# A nanobody against a FeoA-like protein

A serine on one of the target's strands stood at the middle of the site, where the starting nanobody's CDR3 hydrogen-bonded to it, with a helical patch and a proline-rich loop nearby. The target was a ferrous iron transporter FeoA-like domain-containing protein from Bacteroidota. All structures and binding effects here were computed and would need confirming by experiment.

Target sequence: MQAEKTVADLKVGEKGIINHFKDDAMSLKLLEMGCLPDTEISLDFIAPLGCPVGITVAGYHLSLRKREAATIVIK

Starting nanobody: QVQLVESGGGLVQSGDSLRLSCTASGRDDEIWSMGWYRQAPGKRRELVADILDDGTAFYADSVKGRFTISRDNTKDTVYLQMNSLKPEDTAVYYCNAMPEDDIIGYWGKGTQVTVSS

In silico complex, binder last:
């Protein structure tokens, strides 16, 4: 079995497919913004201190803290 | 919620300067980072410059020495002084603000910067 990979583990330009979310409060926020299981997500940028992390999902641009990106598990 | 209003974009010639500004309003919560990002057609949104509430600034390599980011915390306003503009700088420039206590950050609507040769 492989270790769990999250959006925080992606490199700039890399894409992933959302599997599930680790955090209930975060999952509700992300789901209402279109971050659904089986949706493609791409990492657009990481600011120099590791935050904000910029992603594109379902046509939306979101900026997250690294902590929040780490709650999005990818396949 | 938080509104980010950008201004200062436009059409200029190569070698010209522009100054962008962006003001955050609607919430006076502490904003730990503000920054400028840009997106050209067919490309992903990329960092231009980011600045923390203590004044520490970071720049993309492509703009170092030409662009300067600054911030006025009393007005929740971030500025980008863009000197020696090149056609390669042509993009929509977006303001970003990361409030300390929010899960996600906020984006402005973007301002077009077009640099002709």

Numbering is sequential along each chain and follows no antibody scheme. Residues belong to the binder unless marked as the target's. Each mutant was made from, and compared with, the best design so far, called the incumbent.

## The central strand and the proline-rich loop

The first mutant, M98W, changed a CDR3 methionine that lay against target P52, S63 and L64. Predicted binding was far worse than that of the starting design. The mutant could not be placed reliably on the target, perhaps because a rigid indole did not fit where a flexible chain had.

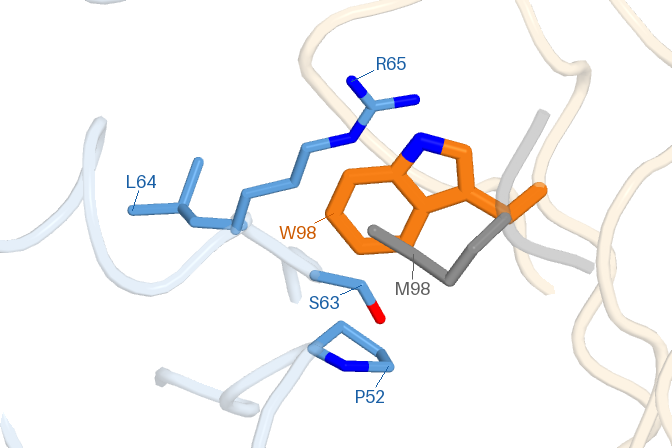
M98W beside target P52, S63, L64 and R65, with the old side chain gray, the new one orange and target residues blue. These views use one predicted model apiece and draw its polar contacts as dashes; the discussion ignores those that don't recur across predictions.

S33A, F58P and N96D came together. S33 had grazed target P52, F58 had rested on target P48 and L49, and N96 had hydrogen-bonded to target S63. This set was predicted to underperform the incumbent by a wide margin, and no dependable complex emerged. Proline may have distorted the binder's strand, or aspartate may have buried a charge, but neither was tested alone.

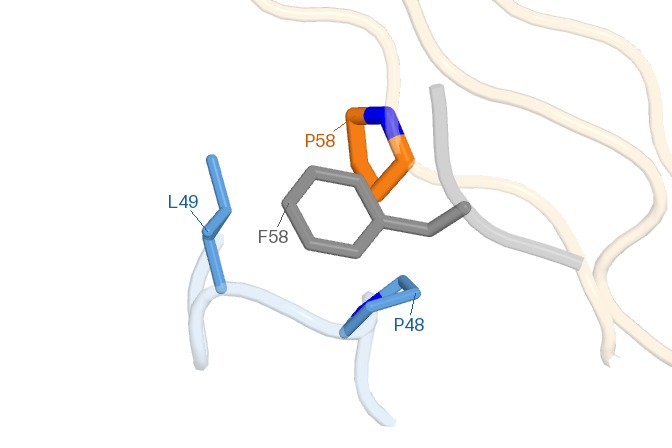
F58P beside target P48 and L49.

The next mutant combined D29G, S33V and F58Y. D29 had no lasting contact, while S33 and F58 met the target's proline-rich loop as before. Weaker binding was computed for the trio. Its placement was uncertain, so contacts could not explain the loss.

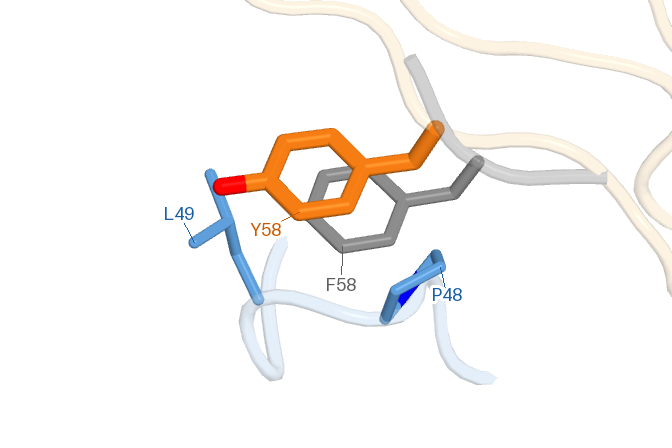
F58Y beside target P48 and L49.

## CDR3 and the helical patch

F58Y appeared again, with P99L and I104F. F58 had covered target P48 and L49, P99 had no steady partner, and I104 had touched target K29 and L64. Our calculations indicated that these changes favored complex formation, and all three entered the incumbent.

Y58 kept the same neighbors, and L99 made a backbone hydrogen bond to target R65. F104 reached target M26, L30 and L62 as well as K29 and L64. The ring plausibly filled this largely hydrophobic space between helix and strand more completely, although the credit could not be divided among the changes.

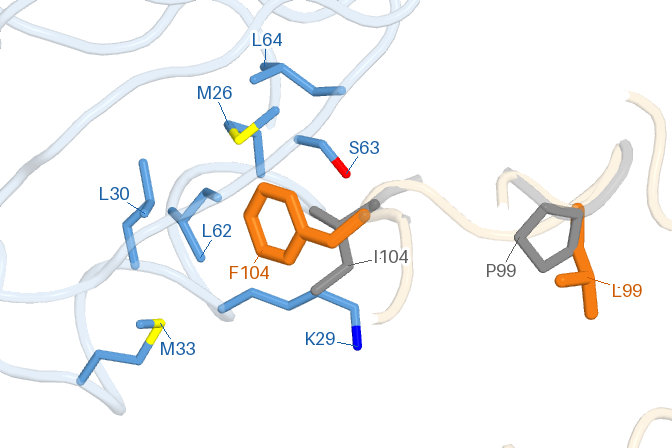
I104F and P99L with target M26, K29, L30, M33, L62, S63 and L64.

N96L, D102G and G105D all changed hydrogen-bonding residues. N96 had bonded to target S63, G105 had paired with that serine backbone to backbone, and D102 had made a backbone bond to target R65. Modelled binding was far worse than the incumbent's, with no trustworthy arrangement of the chains. Leucine's side chain cannot hydrogen-bond, and aspartate at 105 may have crowded the strand pairing.

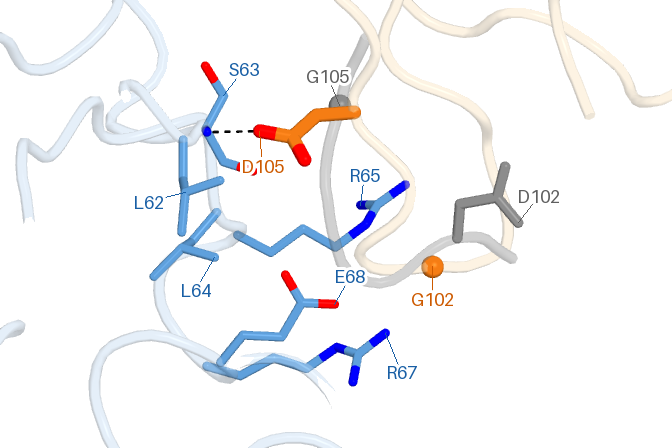
G105D and D102G with target L62, S63, L64, R65, R67 and E68.

Y58W, E100D and I103L followed. Y58 had lain on target P48 and L49, E100 had a backbone bond to target R65, and I103 had touched target A25, M26, K29 and E68. In the prediction, this set underperformed the incumbent. Most contacts survived, but L103 no longer reached target A25, and framework R44 lost its hydrogen bond to the backbone of target D44. Either loss might have contributed.

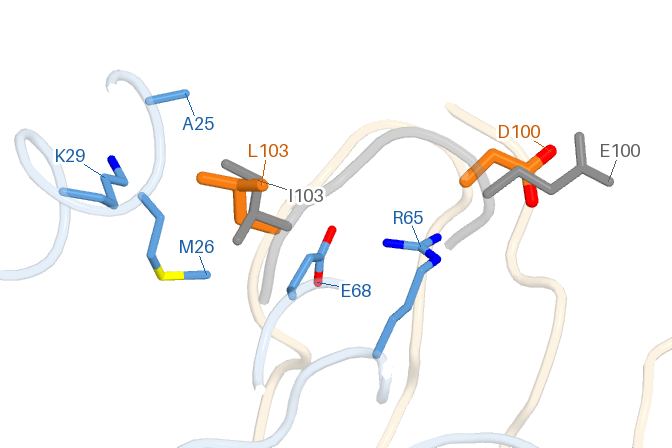
I103L and E100D with target A25, M26, K29, R65 and E68.

D102N removed the charge from a residue with a backbone bond to target R65. Computed binding was essentially unaltered, and the incumbent stayed. N102 kept the bond, suggesting that the charge mattered little here.

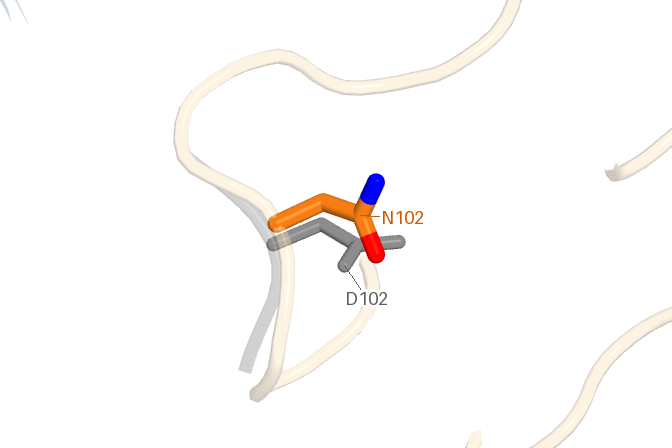
D102N, with no target residue near enough to be drawn.

## The CDR2 face and its CDR3 neighbors

Another mutant carried S33Y, D50F and D102Q. S33 had brushed target P52, D50 had skimmed target C51 and P52, and D102 had its backbone bond to target R65. Our calculations indicated that the set disfavored complex formation.

Y33 settled against target P52 and F50 against target P48, while Q102 kept the bond. However, W32 lost target C51, and R44 lost both target V12 and its bond to target D44. The added rings may have gained local contacts by displacing the binder elsewhere.

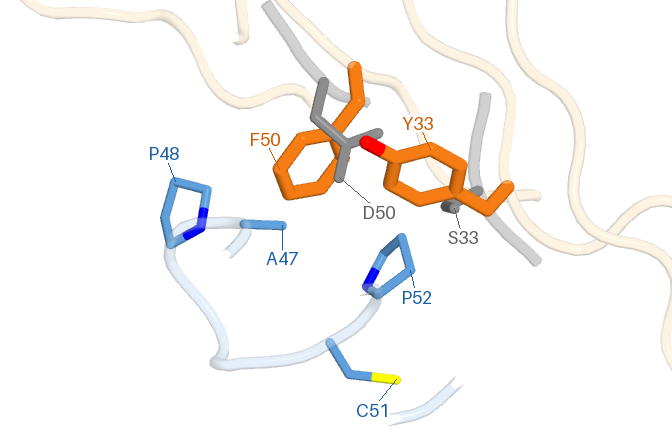
D50F and S33Y with target A47, P48, C51 and P52.

Y58W was then tried alone, replacing the tyrosine on target P48 and L49. Predicted binding was worse than the incumbent's. W58 kept both partners, L47 gained target A47 and D50 gained target L49, yet R44 again lost target V12 and its bond to target D44. The larger ring probably shifted the binder at the expense of that framework contact.

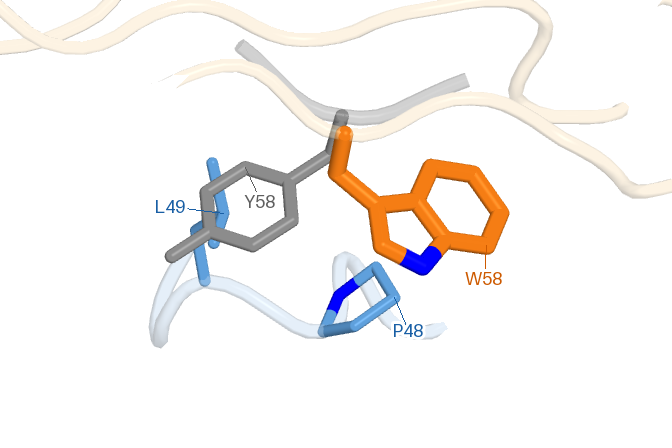
Y58W beside target P48 and L49.

F104H changed the ring seated among target M26, K29, L30, L62 and L64. It was predicted to fall far short of the incumbent, and no reliable bound structure was found. Since isoleucine and phenylalanine had both been accommodated, histidine's polarity was the likely problem: burying its nitrogens costs hydration that a greasy patch cannot repay.

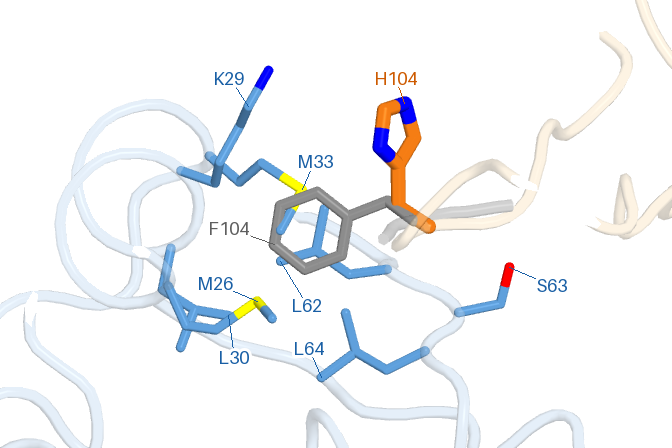
F104H among target M26, K29, L30, M33, L62, S63 and L64.

L52D, Y58L and M98A were made together. L52 had no persistent contact in the incumbent, Y58 had met target P48 and L49, and M98 had met target P52, S63 and L64. Much weaker binding was computed, with the binder's position unresolved. Alanine may have left a hollow where tryptophan had been too bulky, though the other changes could also have been responsible.

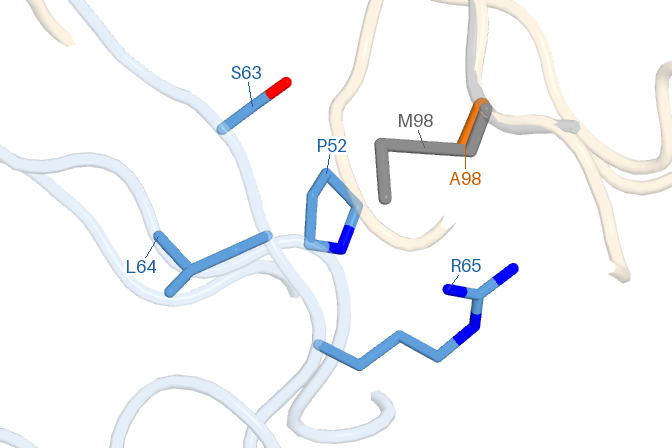
M98A, laid onto the earlier design's pose, with target P52, S63, L64 and R65.

L99H, I103W and Y106Q all fell in CDR3. L99 had a backbone bond to target R65, I103 had leaned on target A25, M26, K29 and E68, and Y106 had just reached target S63. Our calculations indicated that the changes disfavored the complex. The new residues kept those contacts, but M98 lost target S63, possibly reflecting a shift of the loop.

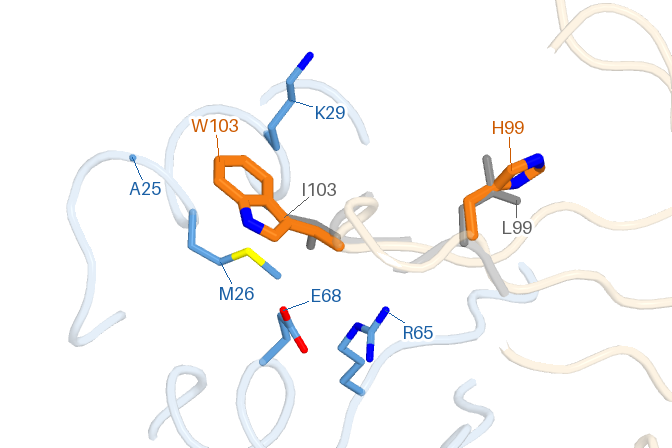
I103W and L99H with target A25, M26, K29, R65 and E68.

Next came D50E, L99F and G105V. D50 had lightly touched target C51 and P52, while L99 and G105 had backbone bonds to target R65 and S63, respectively. Binding was predicted to be far worse than the incumbent's, and the complex was poorly defined. As with G105D, a side chain at 105 may have obstructed the strand pairing, but neither change was isolated.

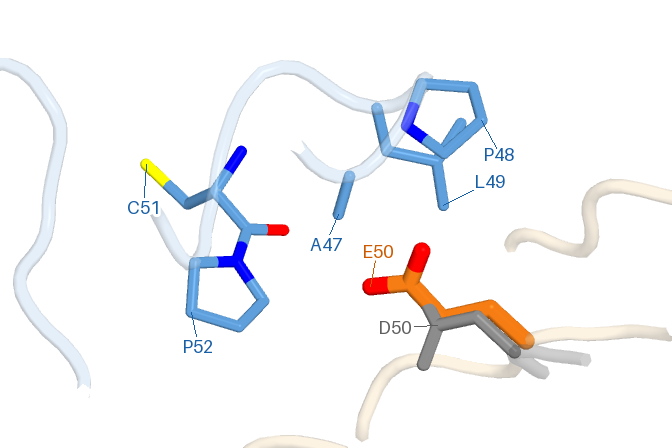
D50E with target A47, P48, L49, C51 and P52.

Y58W, L99F and D102S changed the tyrosine on target P48 and L49 and two residues with backbone bonds to target R65. The modelled mutant underperformed the incumbent. Those contacts persisted, but R44 suffered the same losses as with Y58W alone, and R45 left target H61. The tryptophan may have been enough to explain the result.

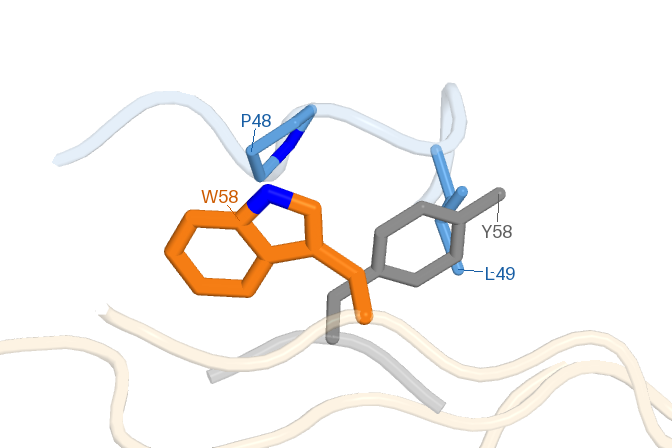
Y58W in this combination, beside target P48 and L49.

## Around the target's loops

D50G removed a side chain that had only skimmed target C51 and P52. Tighter binding was computed, and the change joined the incumbent. G50 made no steady contact, while Y58 exchanged target L49 for target A47. The likely benefit was relief from holding a charged group beside a nonpolar loop, or simply more room for that loop.

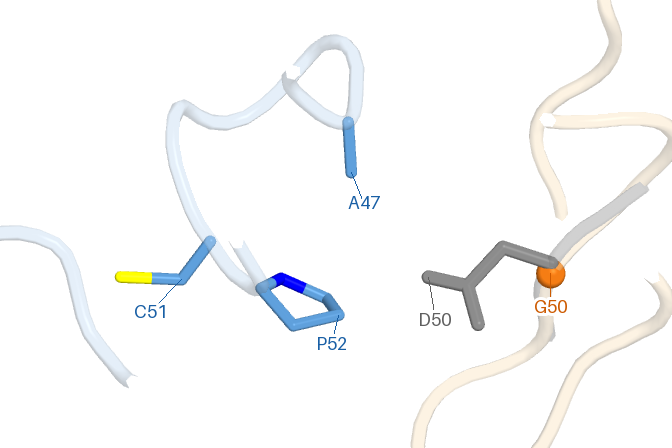
D50G with target A47, C51 and P52.

D28V, E30I and W32E changed CDR1. D28 and E30 had no stable partners, whereas W32 had rested against target C51 and R65. Our calculations indicated that the set favored complex formation, and all three changes were carried forward.

E32 formed a salt bridge with target R65, while V28 and I30 remained unengaged. Y58 regained target L49, M98 reached target R65 and F104 reached target M33, although E100 lost its backbone bond to target R65. Pairing the arginine's charge was the most direct explanation, but W32E was never tested alone.

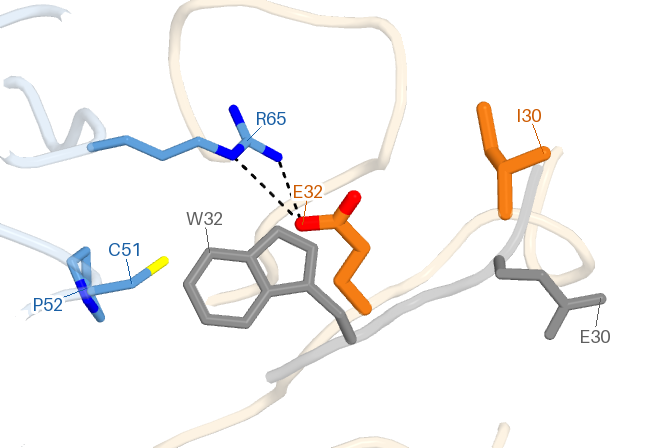
W32E and E30I with target C51, P52 and R65.

T56R changed a CDR2 threonine in glancing contact with target L49. Predicted binding was on par with the incumbent's, and the change was not kept. R56 touched that leucine just as lightly, probably leaving its charge in solvent.

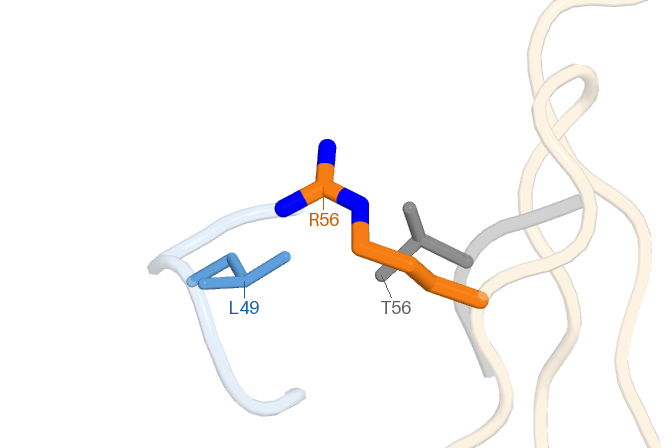
T56R beside target L49.

## The whole interface

The best design carried D28V, E30I, W32E, D50G, F58Y, P99L and I104F. It was predicted to bind far better than the start, with moderate confidence in the modelled interface.

Final nanobody: QVQLVESGGGLVQSGDSLRLSCTASGRVDIIESMGWYRQAPGKRRELVAGILDDGTAYYADSVKGRFTISRDNTKDTVYLQMNSLKPEDTAVYYCNAMLEDDIFGYWGKGTQVTVSS

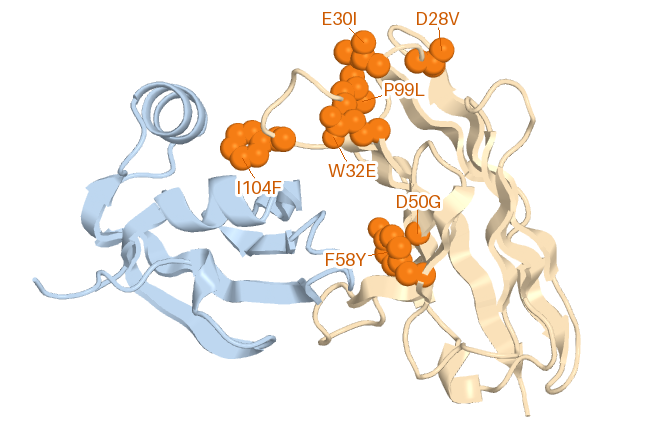
The final complex, with the target pale blue, the binder pale orange and side chains that differ from the start as orange spheres.

The predictions favored a CDR3 paired with the target's strand at S63, with glycine at 105, asparagine at 96 and a flexible methionine at 98. They favored hydrophobic I103 and F104 against the helical patch, and an acidic residue at 32 facing target R65, alongside backbone bonds from 99 and 102. At the proline-rich loop they preferred tyrosine to tryptophan at 58 and glycine to aspartate at 50, while framework Y37, R44, R45, L47 and W107 completed the interface.

Single changes argued against tryptophan at 58 or 98 and histidine at 104. Combined changes argued, less firmly, against any side chain at 105, replacing N96, or adding large rings at 33 and 50.